# Tuning a nanobody against a chromate resistance protein

Target, a chromate resistance protein (possibly one domain) from an Acidobacteriota bacterium: MKKQYLNRSWVTRPRPGIDRVSSAWLIRRFIDPNAKFVFSDDPKRHPDAIPFDMFQAGGFGHRGEDCTFENLRKEFAIRDPKVATLAEIIHDADLADEKFGQGEGLGLDRVLIGWAQQGISDEELLRRGMELIDGLYHSSM

Starting nanobody: QVQLVESGGALVQPGGSLRLSCAASGFTDDDYDVRWYRQAPGKEREWVAGMRWNSELTSYEDSVKGRFTISRDDARNTVYLQMNSLKPEDTAVYYCNVKTGRSYWGQGTQVTVSS

Computed backbone of the complex, before any changes:
């Protein structure tokens, strides 16, 4: 595990959808177990935080054909087969390019959107969303 | 129904410039992630640039940084990709992608950079 990514703050945009929620789950479970998540439209307000999916230079994001979840998985060489399956699900929900033919993520993404529209705070949205991703991770695949 | 239509692709010489447009219709709010992708012959589609519709934040793939600029025109509901200092390796079909709940893709527009 790379020490520079341990015990860090990680920043992303408010109202996270499935790519950002699943990315946060991946970070906390496989990269930085003590990760703290910050929500901001302006990464300059959080100069010590690592940005993900922020539309900003630096940090982690969409790369090549990959969404942010896939970029993180590759950058940290996470080889867990269940994470590989999640990556397909998250990709298809986020990009809708039919690359993997996985349908589960679209419904979960719509639930996250609905909660954000109800005014659920970003912190609570992340907490609930990470429970959904964790459940999906443990499902039979 | 959501529709995205790209235009502006052309044949240009190395060092030239083009502006691509992505006209969007059918969206019901302004909370969109907008990205440009490209796909060269025999290669996988790759992300090029992105922005959030209601934000000043933009990001670019390293090989286009400083040469390409993503922008928008709110009145026309259109996203642009200004491409300067074009190189033969920029030859590709360029696609507009918009995510608002679901992702949507345009049909693509061909850019060819050749002598």

The target site combines a basic patch (Arg13, Arg15), a loop carrying Asp53, Phe55 and His62, and helical surfaces bearing Asp94, Leu95, Leu106, Arg110 and Ile113. Numbering is sequential along each chain, without an antibody scheme.

All structures and binding effects here are computed predictions, not measurements. Each design mutates the template, the best nanobody so far, and replaces it only by ranking better.

## Design 1: Arg35→Lys, Gly101→Arg

In the binder's CDR1, Arg35 salt-bridges target Asp53 and touches Phe55 and His62. CDR3's Gly101 grazes target Asp109 and Ile113. What do lysine and arginine do here?

Prediction: The design ranks worse. Arg101 reaches target Ile113, while Lys35 keeps both ring contacts but loses the salt bridge. Either mutation could be responsible.

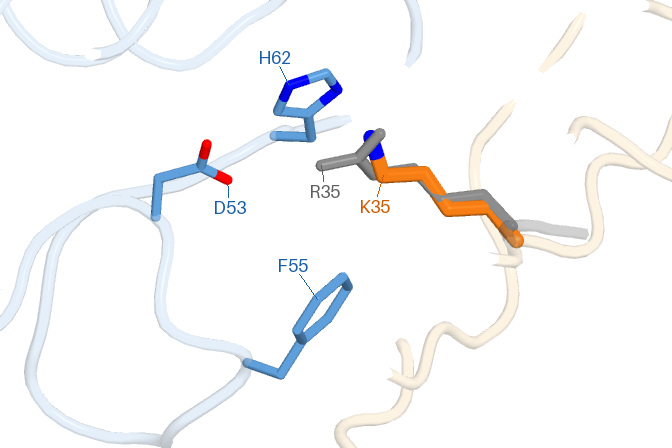
Arg35→Lys by target Asp53, Phe55 and His62, with the old side chain gray, the new orange and the target blue. The close-ups each come from a single predicted structure, whose polar contacts are dashed; a bond that most other predictions lack is treated as absent in the text.

## Design 2: Asp31→Ser, Arg35→Ser

CDR1's Asp31 and Arg35 pair with target Arg15 and Asp53, respectively. What if both become serine?

Prediction: It ranks far worse, and no reliable binding arrangement emerges. Removing two salt bridges at once is a plausible cause.

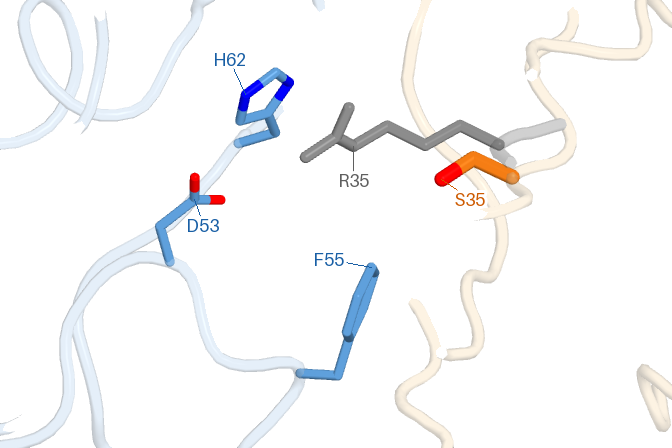
Arg35→Ser by target Asp53, Phe55 and His62.

## Design 3: Asp33→Ala, Arg35→Tyr

CDR1's Asp33 pairs with target Arg13, and Arg35 with target Asp53. How do alanine and tyrosine compare?

Prediction: They rank worse. Both still touch target Phe55, but the two salt bridges and a hydrogen bond to target His62 vanish. Packing apparently cannot make up the difference.

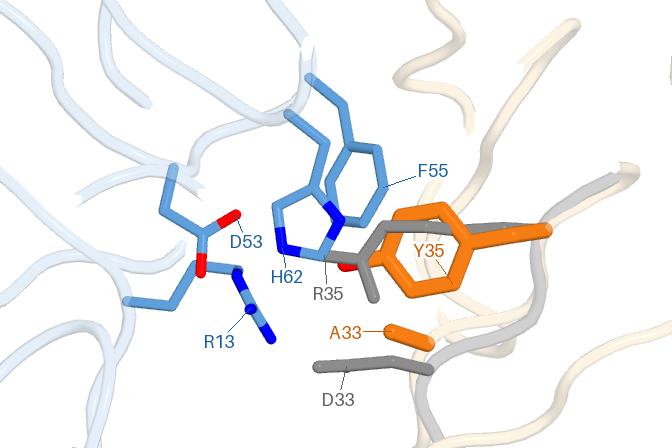
Arg35→Tyr and Asp33→Ala by target Arg13, Asp53, Phe55 and His62.

## Design 4: Ser59→Gly

Ser59, in CDR2, rests against target Phe55 and Gln56. What follows from removing its side chain?

Prediction: This design ranks far better and becomes the template. Gly59 hardly meets target Phe55, but binder Leu57 now reaches target Arg13, and binder Arg52 hydrogen-bonds to the target backbone at Pro14. Glycine probably relieves crowding, letting CDR2 settle against the target loop.

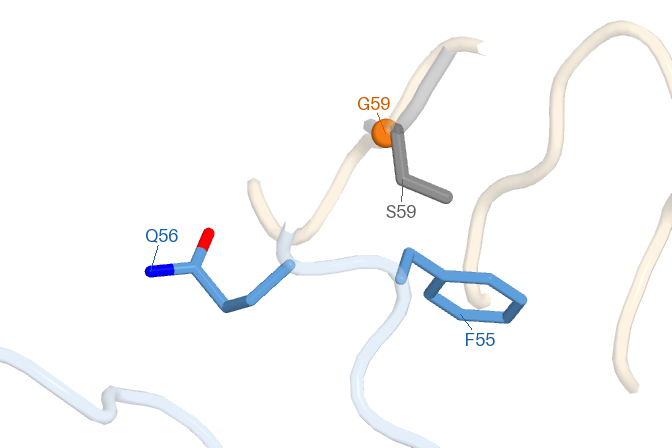
Ser59→Gly by target Phe55 and Gln56.

## Design 5: Gly59→Ser, Thr100→Asn

Gly59 skims target Phe55, and CDR3's Thr100 has no lasting partner. What if serine returns alongside asparagine at 100?

Prediction: The pair ranks far worse. Ser59 presses on target Phe55, binder Arg52 loses its hydrogen bond, and Asn100 finds no partner. Reversing the previous gain is the likelier cause.

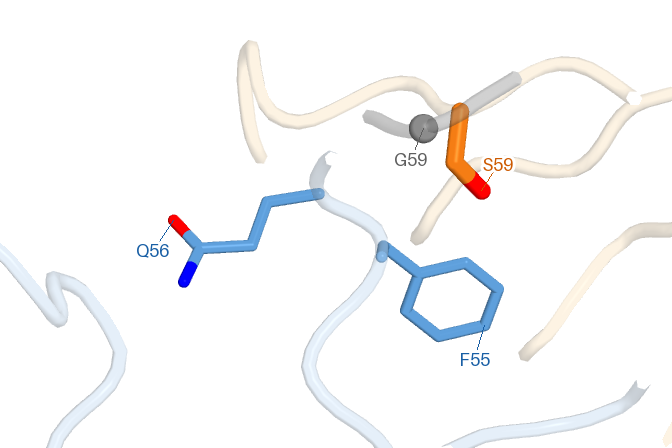
Gly59→Ser by target Phe55 and Gln56.

## Design 6: Thr58→Lys, Gly101→Trp

CDR2's Thr58 only brushes target Phe55 and Gln56, as Gly101 does target Asp109 and Ile113. How do larger residues fare?

Prediction: They rank better, and both enter the template. Trp101 lies against target Leu106, Arg110 and Ile113, Lys58 makes little contact, and binder Arg35 gains a salt bridge to target Asp94. Covering nonpolar helix surface with an indole ring may explain the gain, though neither mutation is tested alone.

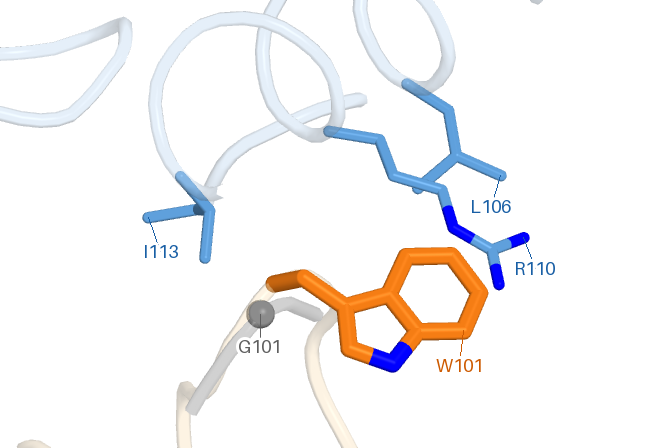
Gly101→Trp by target Leu106, Arg110 and Ile113.

## Design 7: Arg52→Gln, Gly59→Ser

CDR2's Arg52 sits near the like charges of target Arg13, Arg15 and Arg20, while Gly59 skims target Phe55. What do glutamine and serine bring?

Prediction: The result ranks far worse. Both newcomers contact target Phe55, and binder Trp47 loses target Phe55 and Gln56. Crowding at 59 may outweigh any relief from repulsion.

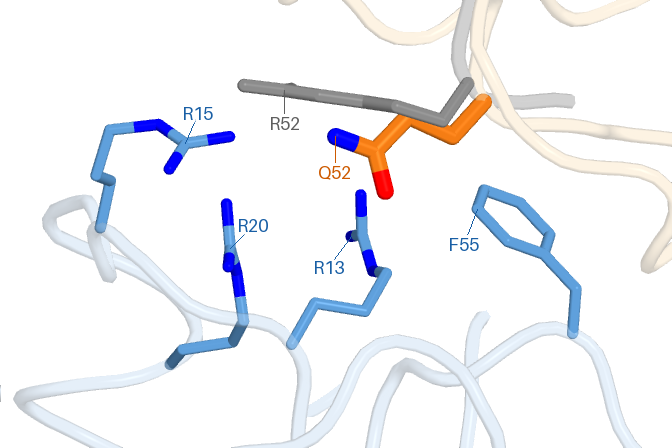
Arg52→Gln by target Arg13, Arg15, Arg20 and Phe55.

## Design 8: Asp31→Gln, Gly59→Gln

Asp31 salt-bridges target Arg15, and Gly59 lies just off target Phe55. What happens with glutamine at both?

Prediction: This ranks far worse. Gln31 offers target Arg15 only a hydrogen bond, and Gln59 meets target Phe55 as binder Trp47 loses it. Lost charge and added bulk could both contribute.

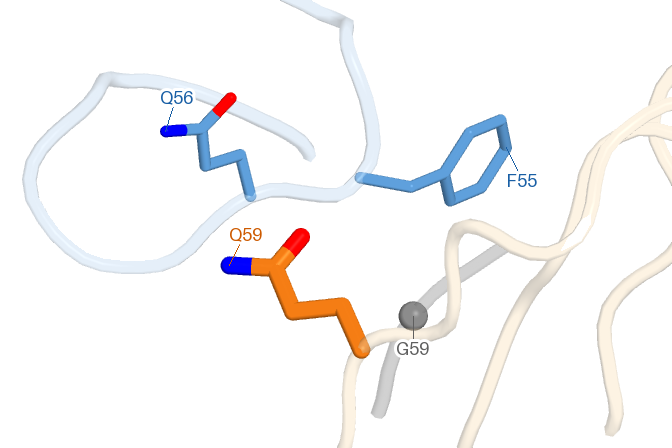
Gly59→Gln by target Phe55 and Gln56.

## Design 9: Leu57→Ile

CDR2's Leu57 nestles against target Arg13, Met54 and Phe55. Does its isomer behave differently?

Prediction: Isoleucine ranks worse. It keeps target Met54 and Phe55 but loses Arg13. With hydrophobicity so similar, branching nearer the backbone probably fits this surface less well.

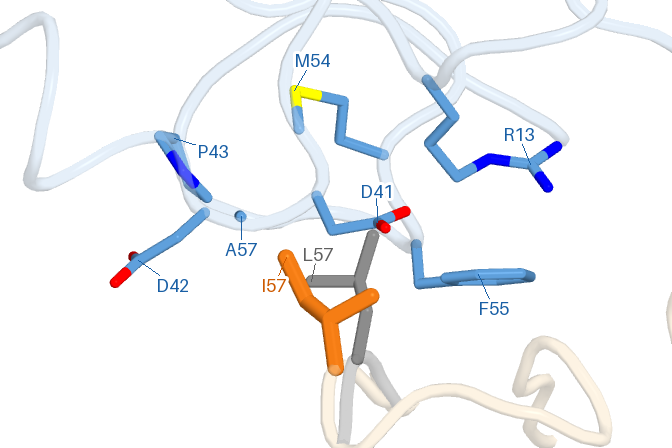
Leu57→Ile by target Arg13, Asp41, Pro43, Met54 and Phe55.

## Design 10: Arg52→Gln, Thr100→Leu

Arg52 still faces three target arginines, and Thr100 lacks a steady contact. How does glutamine do when paired with leucine?

Prediction: The combination ranks better and becomes the template. Gln52 only grazes the basic patch, Leu100 brushes target Ile113, and binder Leu57 gains target Asp41. Reduced repulsion is plausible, although Leu100 may share the credit. The result also points to Ser59 as the liability in design 7.

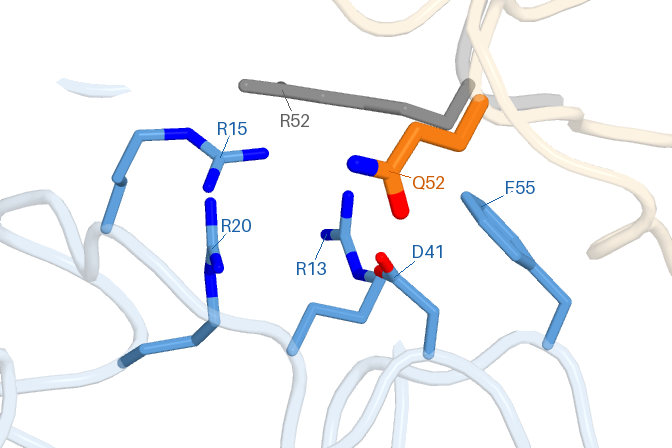
Arg52→Gln by target Arg13, Arg15, Arg20, Asp41 and Phe55.

## Design 11: Arg35→Lys

Arg35 now pairs with target Asp94. What does lysine do on its own?

Prediction: It ranks about the same, so the template keeps arginine. Lys35 gives up the bridge and touches target His62. A new salt bridge between binder Arg45 and target Asp97 may compensate.

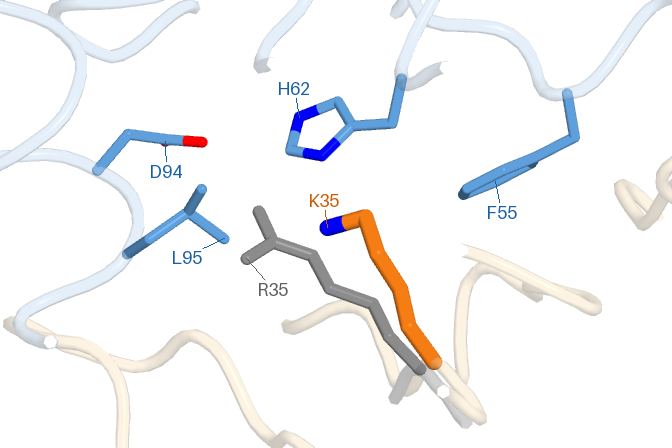
Arg35→Lys by target Phe55, His62, Asp94 and Leu95.

## Design 12: Gln52→Ile, Leu57→Glu

Gln52 makes only glancing contacts, whereas Leu57 touches target Arg13, Asp41, Pro43, Met54 and Phe55. What if 52 turns nonpolar and 57 acidic?

Prediction: The design ranks far worse. Ile52 meets target Arg13 and Phe55, but Glu57 retains only target Pro43. A carboxylate likely suits this partly nonpolar surface near target Asp41 poorly, though Ile52 could also contribute.

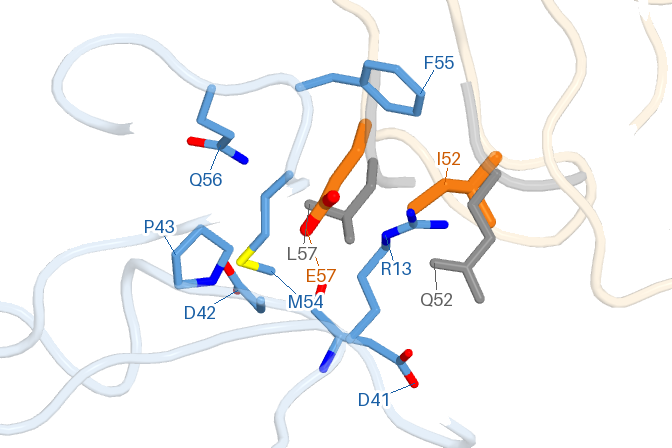
Leu57→Glu and Gln52→Ile by target Arg13, Asp41, Pro43, Met54 and Phe55.

## Design 13: Asp33→Tyr

Asp33 pairs with target Arg13 but also lies near the negative target Asp53. How does an uncharged ring compare?

Prediction: Tyrosine ranks worse, despite lying against target Arg13 and Phe55 and hydrogen-bonding to Asp94. The salt bridge seems worth more than these contacts.

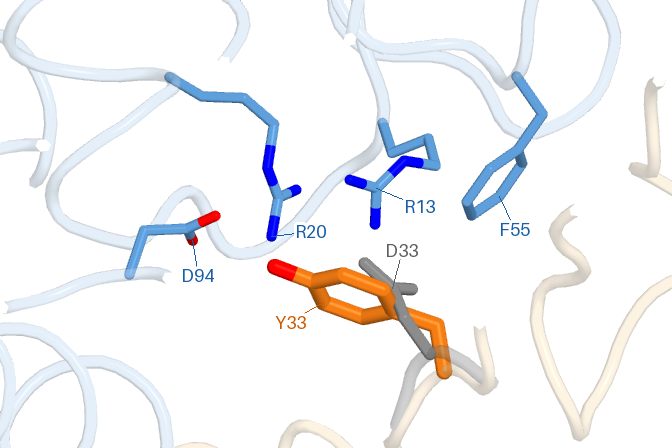
Asp33→Tyr by target Arg13, Arg20, Phe55 and Asp94.

## Design 14: Met51→Val, Gly59→Ile

CDR2's Met51 and Gly59 each scarcely reach target Phe55. What do two branched side chains change?

Prediction: They rank far worse. Val51 stays peripheral, Ile59 presses on target Phe55 and Gln56, and binder Leu57 loses target Arg13. Bulk at 59 is again the main suspect.

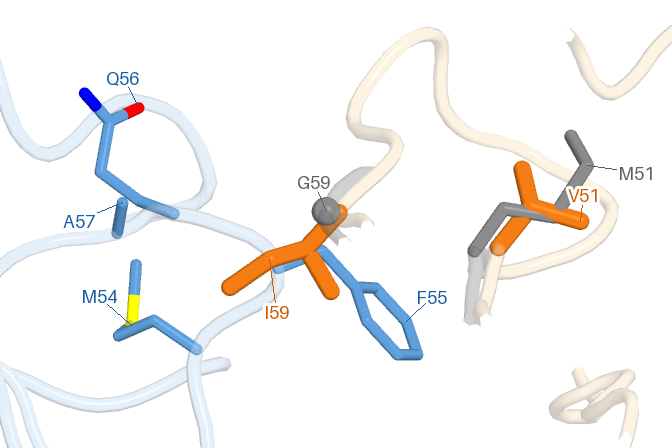
Gly59→Ile and Met51→Val by target Met54, Phe55, Gln56 and Ala57.

## Design 15: Asp29→Val, Gly59→Ser

CDR1's Asp29 lightly touches target Gln117, as Gly59 does target Phe55. Where do valine and serine place the design?

Prediction: It ranks far worse, with no dependable complex from which to read contacts. That fits serine's earlier showing at 59, but Val29's share is unknown.

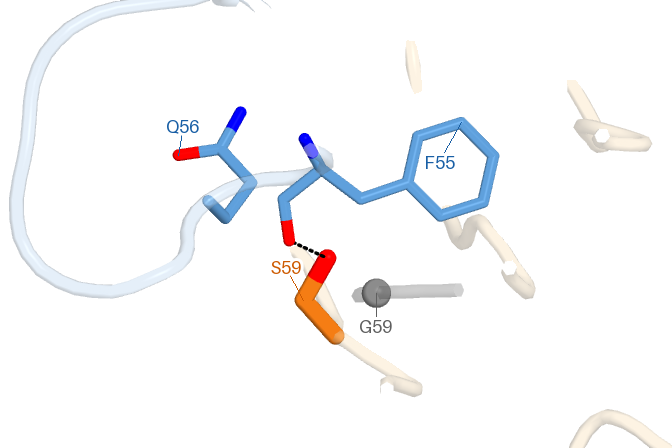
Gly59→Ser by target Phe55 and Gln56.

## Design 16: Asp31→His, Asp33→Arg

Asp31 and Asp33 pair with target Arg15 and Arg13. What comes of histidine and arginine in their places?

Prediction: Together they rank far worse. His31 rests on target Arg15 and Arg33 on target Phe55, but both bridges are gone. The basic patch probably favors acidic partners.

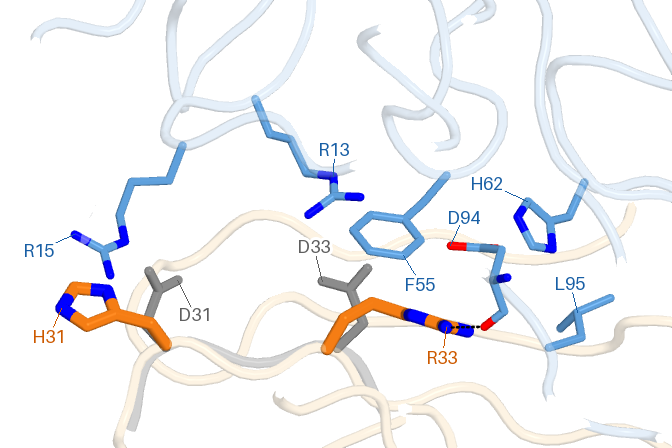
Asp33→Arg and Asp31→His by target Arg13, Arg15, Phe55 and Asp94.

## Design 17: Gly59→Val, Ser103→Ile

Gly59 borders target Phe55. CDR3's Ser103 hydrogen-bonds to the backbone of target Asp94 and touches Leu95. How do valine and isoleucine fare?

Prediction: This pair ranks far worse, and the nanobody cannot be placed with confidence. Val59 may crowd the loop, and isoleucine lacks serine's hydroxyl, but these effects cannot be separated.

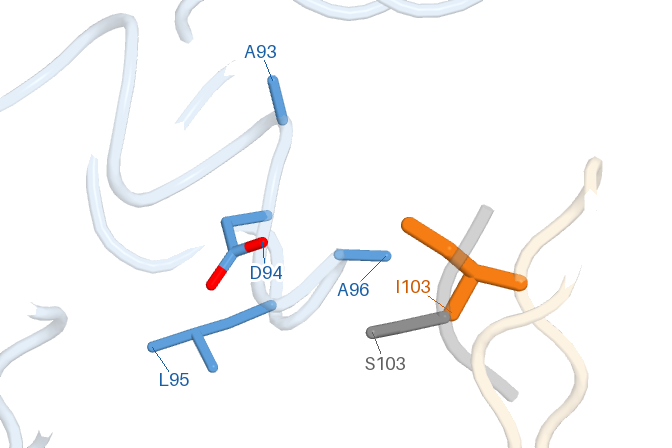
Ser103→Ile by target Ala93, Asp94, Leu95 and Ala96.

## Design 18: Asp31→Glu

Asp31 both lies against and salt-bridges target Arg15. Does a longer acid matter?

Prediction: The ranking is essentially unchanged, and the template keeps aspartate. Glu31 loses the packing but preserves the bridge, suggesting that charge matters more than length.

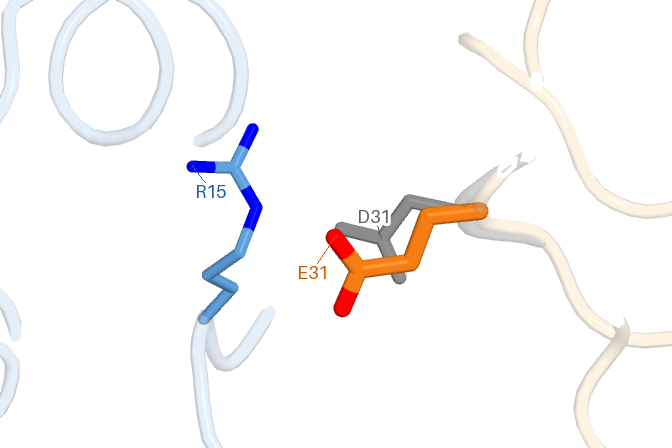
Asp31→Glu by target Arg15.

## The final template

Design 10 is best overall, carrying Arg52→Gln, Thr58→Lys, Ser59→Gly, Thr100→Leu and Gly101→Trp. It ranks far better than the start, with a confidently predicted interface.

Final sequence: QVQLVESGGALVQPGGSLRLSCAASGFTDDDYDVRWYRQAPGKEREWVAGMQWNSELKGYEDSVKGRFTISRDDARNTVYLQMNSLKPEDTAVYYCNVKLWRSYWGQGTQVTVSS

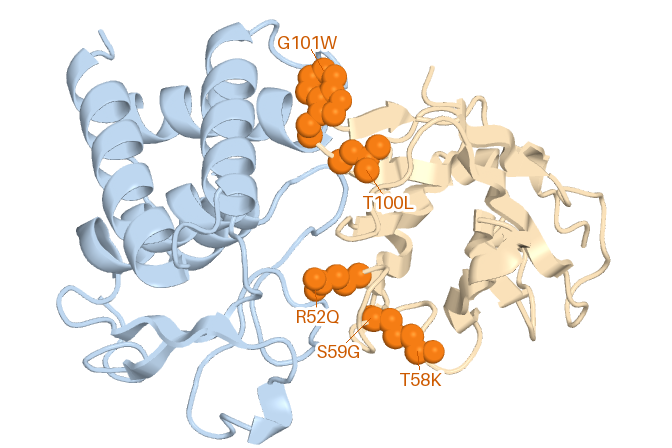
The final complex, with the target pale blue, the binder pale orange and side chains that differ from the start as orange spheres.

## What this target wants from a binder

The predictions most clearly favor glycine at binder position 59, beside target Phe55: every design restoring a side chain there ranks far worse, albeit always with a second mutation. They also favor acids at binder 31 and 33 facing target Arg15 and Arg13, and leucine at 57. Position 35 accepts arginine or lysine in the final template. Tryptophan at 101 against the target helix and neutral glutamine at 52 look favorable, though each arrives with a partner mutation.

The binder's framework also carries the modelled interface, with Tyr37 and Trp47 on target His62 and Trp105 on target Leu95. In CDR3, Lys99 pairs with target Asp109, and Ser103 hydrogen-bonds to the target backbone.

The predictions argue against bulk at 59, isoleucine or glutamate at 57, and stripping CDR1 of its charges, even in exchange for extra contacts.